# Nanobody variants against UPF0342 protein TCEL_00292

Target, UPF0342 protein TCEL_00292 from Clostridiaceae: MNIYDKAHELARLLKNSPEVLEYKKMVEKIKQNEENKKIVEDLRKKELEVYSKQLQGIQVSKEELDAINNLYSIIQFNNDIRQYLEAERRFSILWQDIIKILGDAIEIDFNPNL

Starting nanobody, numbered sequentially along the chain: EVQLVESGGGLVQPGGSLTLSCAASGFVFSLAGMAWYRQAPGKKRELVAYILDPRSIKYMDSVKGRFTISRDNAKNSVYLQMNSLRAEDTAVYYCAKDRYPGFGYISPEFAYWGQGTLVTVSS

A model of the two together, with the target as the first chain:
Amino acid sequence: MNIYDKAHELARLLKNSPEVLEYKKMVEKIKQNEENKKIVEDLRKKELEVYSKQLQGIQVSKEELDAINNLYSIIQFNNDIRQYLEAERRFSILWQDIIKILGDAIEIDFNPNL
Amino acid sequence: EVQLVESGGGLVQPGGSLTLSCAASGFVFSLAGMAWYRQAPGKKRELVAYILDPRSIKYMDSVKGRFTISRDNAKNSVYLQMNSLRAEDTAVYYCAKDRYPGFGYISPEFAYWGQGTLVTVSS
Repeated sequence: MNIYDKAHELARLLKNSPEVLEYKKMVEKIKQNEENKKIVEDLRKKELEVYSKQLQGIQVSKEELDAINNLYSIIQFNNDIRQYLEAERRFSILWQDIIKILGDAIEIDFNPNL
Repeated sequence: EVQLVESGGGLVQPGGSLTLSCAASGFVFSLAGMAWYRQAPGKKRELVAYILDPRSIKYMDSVKGRFTISRDNAKNSVYLQMNSLRAEDTAVYYCAKDRYPGFGYISPEFAYWGQGTLVTVSS
């Protein structure tokens, strides 16, 4: 039995999964609207900056958190961006479940936040 | 400012039930994933249950079938219904808000926590 053959089988299943297909659909939808694309890009940048500080133990300012909350206040009324974020989250859950399955089986702690 | 306030903890006998509540403010609640964590004395904090929406609910193995997580977006609240409680469920229970999506494969480590509510299951 070849580990790479099984890895390709898993990749095919992932490629055709509802989570991957819906996420790819929403990415294309976001790309077609420049205003929505800018909002998503701004949100991603701000969230990455906050996440990076939290990993380093650096204090995140109220202004930084308010900026993110302001974007979410706009997003809550934008159905396309909401659907994109929901699809991304469902994909992320699937992916983390797979990483946990693999890590538990080989007894190596795959903790990307370290 | 993100605020999470837990309530509903208390002393209960084995086999009993409790409902924990968490009131949330300071963020767009409907867009956030919410979780309950617990920490027993001398142990690491562990994820008990997570909810994004009805299609995306996770439980730790030892509580499946006994605990139910739910949310009410109109009341900005998340709940944990705990049934068939056991001594091993004794812990401080924390409400947590997930990090917003955008990092792809980030484990659901939550940056924002409540103060906790104590659940004691004693025989």

All structures and binding outcomes here are computer predictions, not measurements.

## 1. I106->S

Q: Does the I106->S variant enhance binding of the nanobody to the target?

A: No, predicted binding is essentially unaltered. In the binder's CDR3 loop, I106 has no lasting contact with the target, and the smaller, polar serine only grazes target Q96. The starting design remains the parent sequence, the best so far and the basis for the next variant.

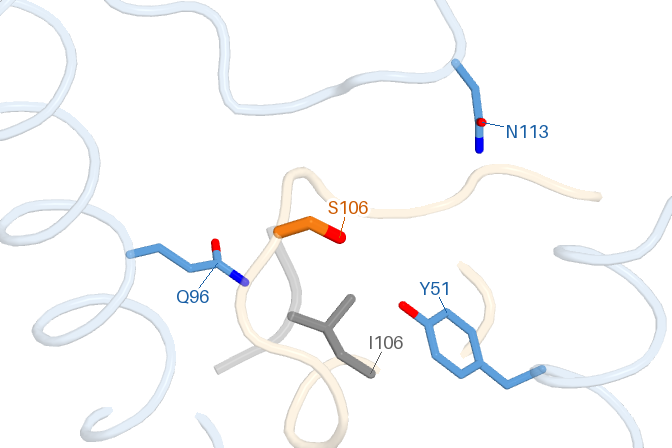
I106->S, with the old side chain in gray, the new one in orange, and target Y51, Q96 and N113 in blue. Each close-up shows one of several predicted models, with close polar atoms joined by dashes; the discussion ignores those that don't recur across predictions.

## 2. G26->P

Q: Is G26->P a better binder, a worse binder, or equivalent?

A: A worse binder, by prediction. The backbone of CDR1 residue G26 hydrogen-bonds to target N69, whereas the proline variant has no reliable bound structure. Proline restricts the backbone and lacks an amide hydrogen, either of which could disturb this contact.

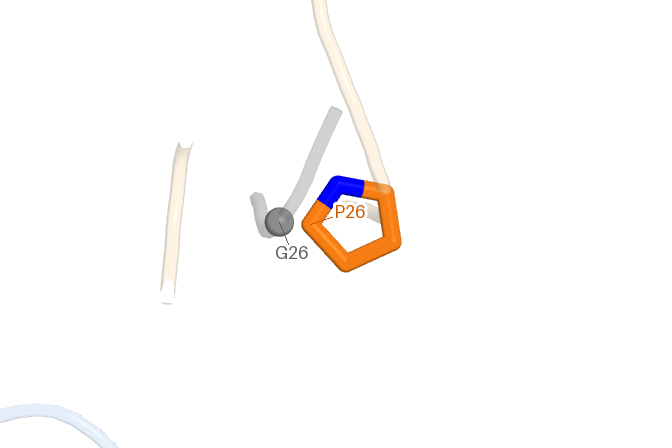
G26->P, with the variant overlaid on the parent sequence's pose.

## 3. Y112->V

Q: Can you tell me whether Y112->V damages the interface?

A: No, binding is expected to hold. Binder Y112, in CDR3, only brushes target L65, and valine finds no regular partner. Binder K58 also loses its packing against target I93, at no evident cost.

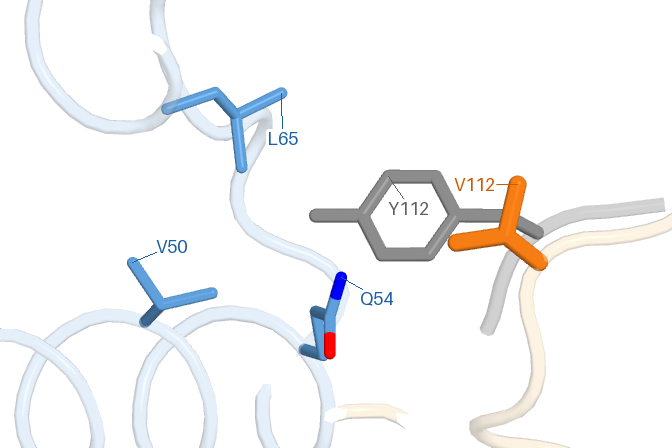
Y112->V with target V50, Q54 and L65.

## 4. F103->G

Q: Does the F103->G variant enhance binding?

A: No, modelled binding stays about the same. F103 in CDR3 rests against target L48 and Y51, while glycine merely skims target S92. Losing an aromatic ring's packing might seem costly, and the contacts do not explain why it is tolerated.

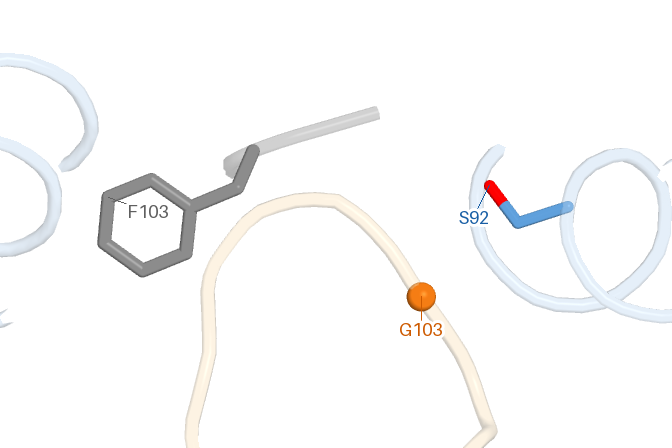
F103->G near target S92, with the old binder overlaid on the new pose.

## 5. Y105->H

Q: How does Y105->H rate: better, worse, or equivalent?

A: Equivalent in predicted binding. This CDR3 tyrosine lightly touches target S92 and Q96, and histidine keeps no consistent contact. The ring seems to contribute little in this parent sequence.

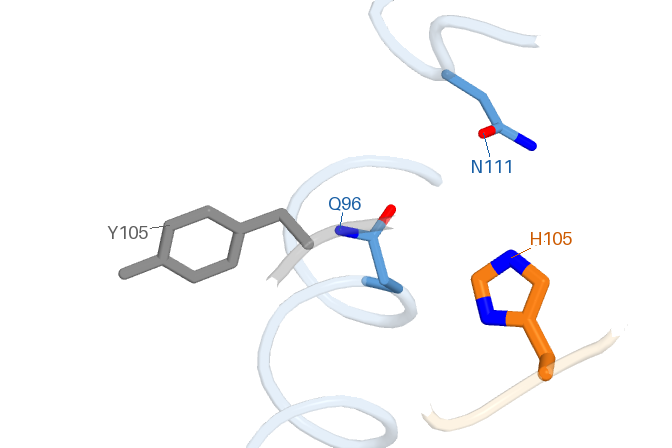
Y105->H with target Q96 and N111, the old binder superimposed on the new pose.

## 6. L52->Y

Q: Would L52->Y damage the interface?

A: No, it is predicted to benefit binding. Leucine at this CDR2 position lies against target R89. Tyrosine keeps that contact and also reaches target E86, although binder K58 slips off target I93. The broader ring plausibly covers more of these long, charged side chains, one helical turn apart. Y52 joins the parent sequence.

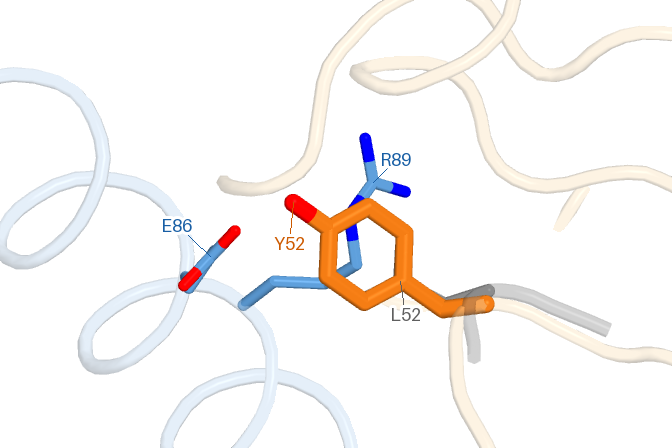
L52->Y beside target E86 and R89.

## 7. V28->F

Q: Does the V28->F variant strengthen binding?

A: No, it sharply reduces predicted binding. V28 in CDR1 nestles against target Y72, S73 and Q76, and with phenylalanine the binder cannot be placed with confidence. Both residues are hydrophobic, so the likely problem is fitting a large ring into space suited to valine.

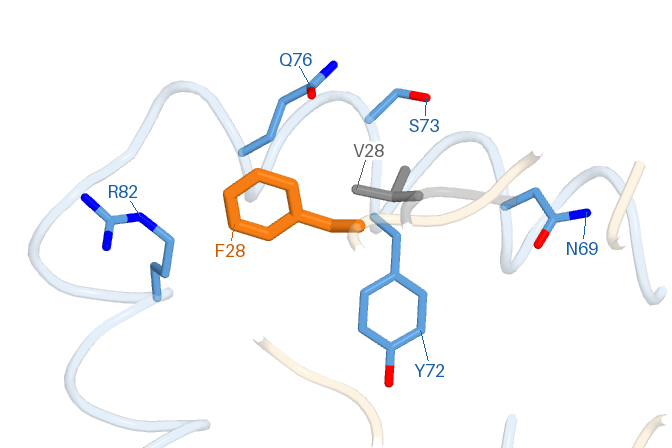
V28->F among target N69, Y72, S73, Q76 and R82.

## 8. L31->W

Q: Does L31->W make a better, worse, or equivalent binder?

A: A far worse binder, as modelled. CDR1 residue L31 fits against target Y72, Q76 and R82, and its backbone hydrogen-bonds to target R89. Tryptophan yields no dependable complex, suggesting that this patch also lacks room for a bulky aromatic group.

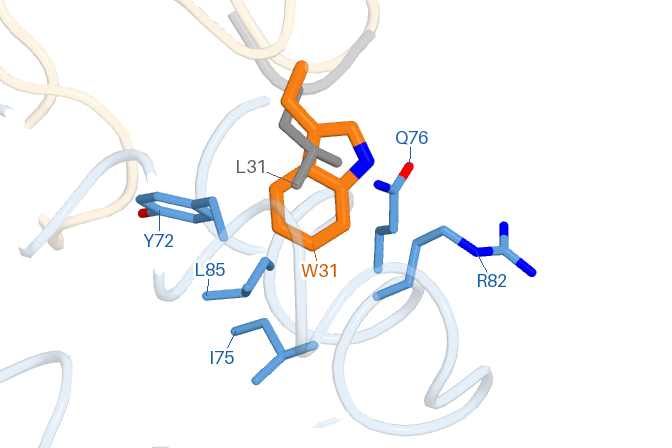
L31->W among target Y72, I75, Q76, R82 and L85.

## 9. D98->S

Q: Can you tell me whether D98->S harms the interface?

A: Yes, predicted binding suffers greatly. D98 in CDR3 forms a salt bridge with target R89. Serine is short and neutral, and the variant has no convincing binding mode, probably because that charge pair is gone.

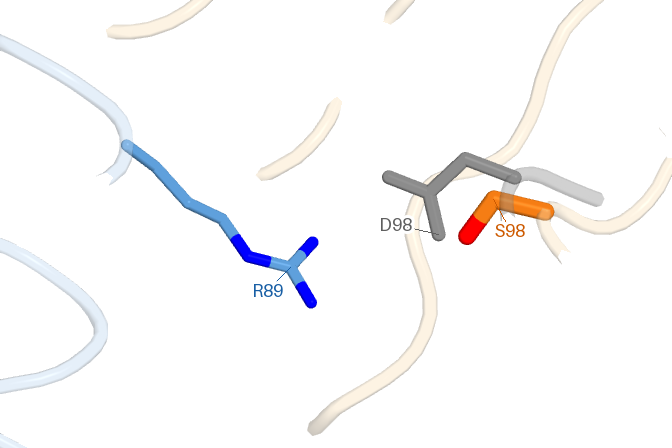
D98->S with target R89.

## 10. S56->R

Q: Does the S56->R variant enhance binding?

A: No, computed binding falls steeply. S56 in CDR2 makes only glancing contact with target R90 and I93, and arginine leaves the binder's placement uncertain. A long, positive side chain near target R90 may bring both repulsion and crowding.

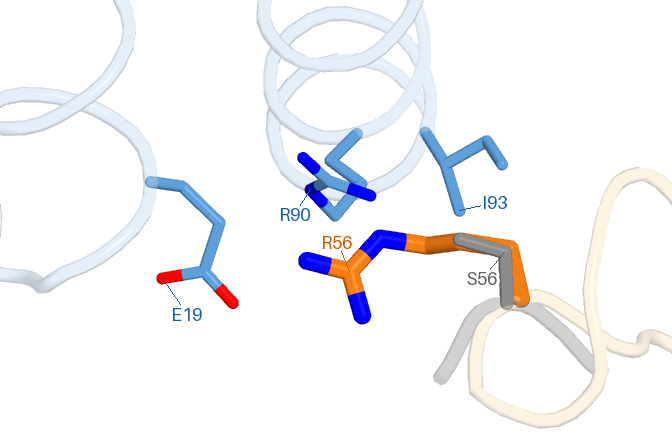
S56->R with target E19, R90 and I93.

## 11. D98->R

Q: Is D98->R better, worse, or equivalent?

A: Far worse in predicted binding. The replacement turns the binder's acidic partner for target R89 into a like charge, and no trustworthy pose emerges. Together with the serine variant, this suggests that the negative charge itself matters here.

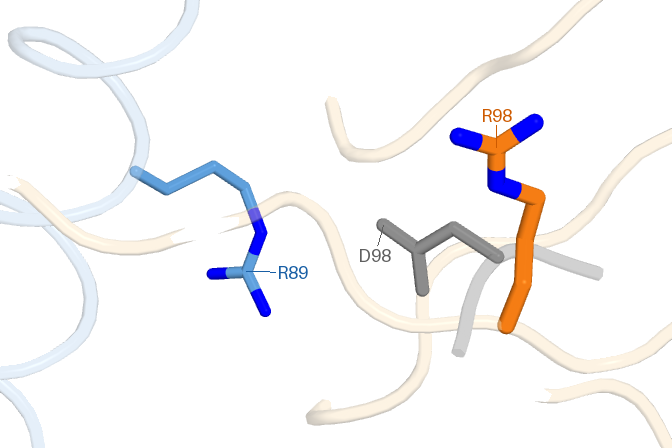
D98->R with target R89.

## 12. K58->V

Q: Would K58->V damage the interface?

A: Yes, binding is expected to suffer badly. CDR2 residue K58 makes a salt bridge with target D97. Valine has neither the charge nor the reach for this, and the variant settles into no clear pose. The ion pair appears to be another anchor.

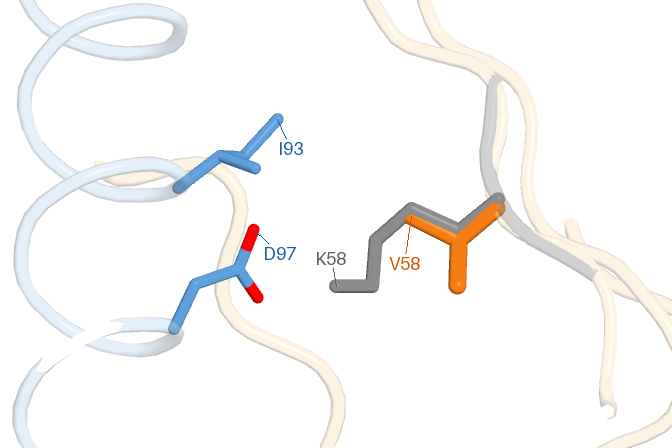
K58->V with target I93 and D97, the variant overlaid on the parent sequence's pose.

## 13. F103->R

Q: Does the F103->R variant improve binding?

A: No, predicted binding is much the same. Binder F103 leans on target Y51, whereas arginine only brushes target R44, E88 and S92. Elsewhere, binder K58 regains target I93 and binder E109 leaves target N113. With glycine also tolerated, position 103 seems undemanding.

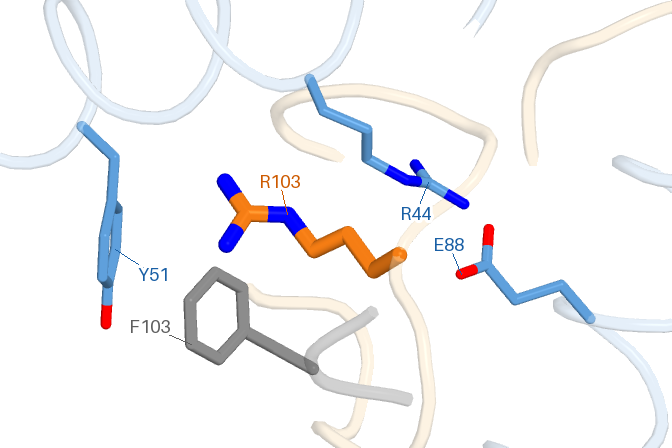
F103->R with target R44, Y51 and E88, the old binder overlaid on the new pose.

## 14. I106->N

Q: How does I106->N compare: better, worse, or equivalent?

A: Equivalent, by prediction. This CDR3 position trades a faint contact with target L114 for one with target W95. Binder P108 gains packing against target Q96, while binder R99 loses it against target Q54. As with serine, a polar residue makes little difference, and the parent sequence keeps I106.

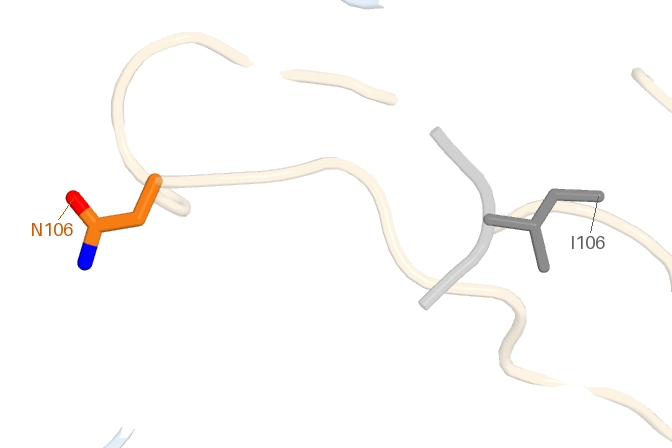
I106->N, with the old binder superimposed on the new pose.

## 15. S56->L

Q: Can you tell me whether S56->L damages the interface?

A: No, modelled binding benefits. Where the CDR2 serine hardly reaches target R90 and I93, leucine packs against both and against target R89. It probably suits the isoleucine and the arginines' hydrocarbon stems by adding nonpolar surface without the charge of S56->R.

Binder L31 gains target I75 but loses its backbone hydrogen bond to target R89. Binder K58 picks up target I93, and binder D53 nears the like-charged target E86. L56 is carried forward.

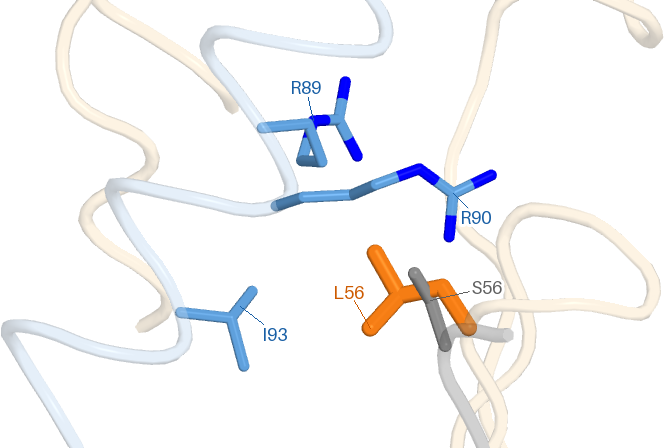
S56->L beside target R89, R90 and I93.

## 16. Y100->G

Q: Does the Y100->G variant enhance binding?

A: Yes, it greatly enhances predicted binding. Y100 in CDR3 lies against target R44 and R89 and hydrogen-bonds to target E88, while glycine only grazes target E47, Y72 and R89. However, neighbouring binder P101 now packs against target L85 and E88, and binder L31 recovers its backbone bond to target R89. Removing the ring may let the loop seat more closely.

Binder R55 also moves away from the like-charged target R90, while binder K58 and R99 lose packing against target I93 and Q54, respectively. G100 enters the parent sequence.

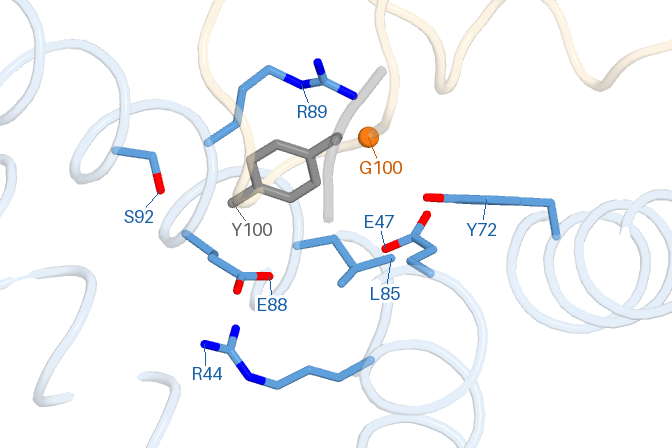
Y100->G among target R44, E47, Y72, L85, E88 and R89.

## 17. R99->N

Q: Is R99->N a better binder, a worse binder, or equivalent?

A: A worse binder, as computed. CDR3 residue R99 lies along target Y51 and hydrogen-bonds to target Q54. Asparagine holds neither, presumably because it is too short. Binder P101 also loses target E88. A new salt bridge from binder R55 to target E86 and packing of binder K58 against target I93 do not compensate.

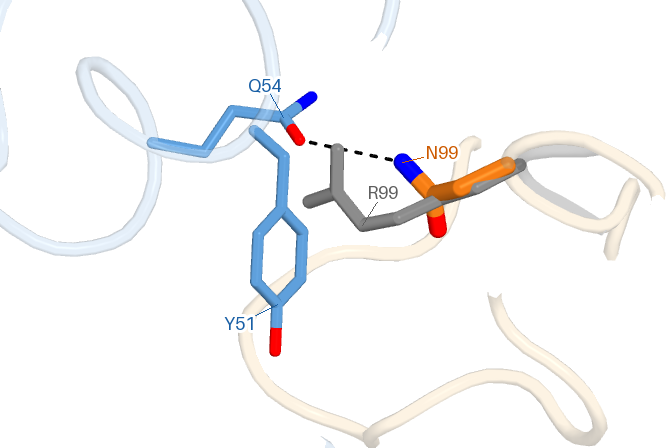
R99->N with target Y51 and Q54.

## 18. G100->W

Q: Would G100->W harm the interface?

A: Yes, predicted binding suffers. Unlike the lightly touching glycine, tryptophan packs against target V40, L43, R44, L85 and E88 and hydrogen-bonds to E88. Binder K58 also gains target I93. Yet binder P101 loses its packing against target L85, E88 and R89. As with tyrosine, a large ring here seems to make contacts at its neighbour's expense.

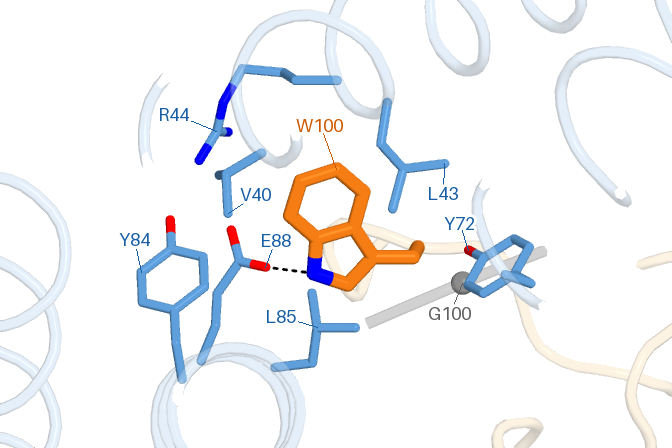
G100->W among target V40, L43, R44, L85 and E88.

## 19. Y50->R

Q: Does the Y50->R variant strengthen binding?

A: No, it greatly reduces predicted binding. Y50 in CDR2 hydrogen-bonds to target R89 and rests on target I93, while arginine instead forms a salt bridge with target D97.

Other contacts shift too: binder Y52 trades target E86 for I93, binder P101 trades target E88 for Y72, binder L56 loses target R89, and binder R55 nears the like-charged target R90. The new ion pair apparently cannot repay the disruption around target R89.

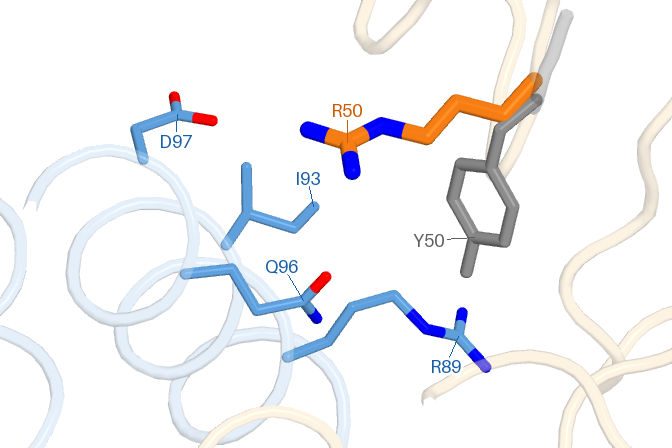
Y50->R with target R89, I93, Q96 and D97.

## The best design and what the predictions favor

The best design carries L52->Y, S56->L and Y100->G. Its interface is modelled with confidence, and its predicted binding is far better than that of the starting nanobody.

Final sequence: EVQLVESGGGLVQPGGSLTLSCAASGFVFSLAGMAWYRQAPGKKRELVAYIYDPRLIKYMDSVKGRFTISRDNAKNSVYLQMNSLRAEDTAVYYCAKDRGPGFGYISPEFAYWGQGTLVTVSS

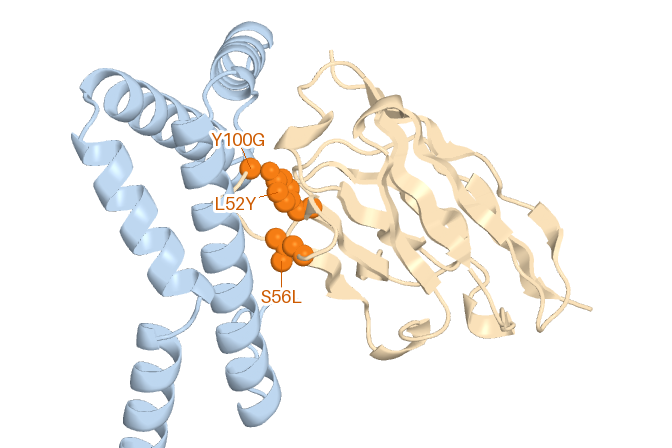
The whole final complex, with the target in pale blue, the binder in pale orange, and side chains that differ from the start as orange spheres.

The predictions favor a binder that surrounds target R89 and follows its helix. Binder D98 supplies the opposite charge, Y50 a hydrogen bond, and Y52 and L56 aromatic and aliphatic packing that extends to target E86, R90 and I93. Further along, target D97 is best met by a long, positive side chain at binder position 58.

In CDR1, the predictions prefer glycine at 26 and the modest hydrophobic residues V28 and L31 against target Y72 and Q76. In CDR3, they prefer arginine at 99, reaching target Y51 and Q54, and glycine at 100, which appears to leave P101 room to pack. Binder positions 103, 105, 106 and 112 tolerate the replacements tried, although those variants predate the final interface, where Y105 and I106 are more engaged.

The changes to avoid in the binder are proline at 26, large rings at 28, 31 or 100, arginine at 50 or 56, a short side chain at 99, and loss of the charge at 58 or 98. An added contact is favored only if it outweighs what it costs the residues around it.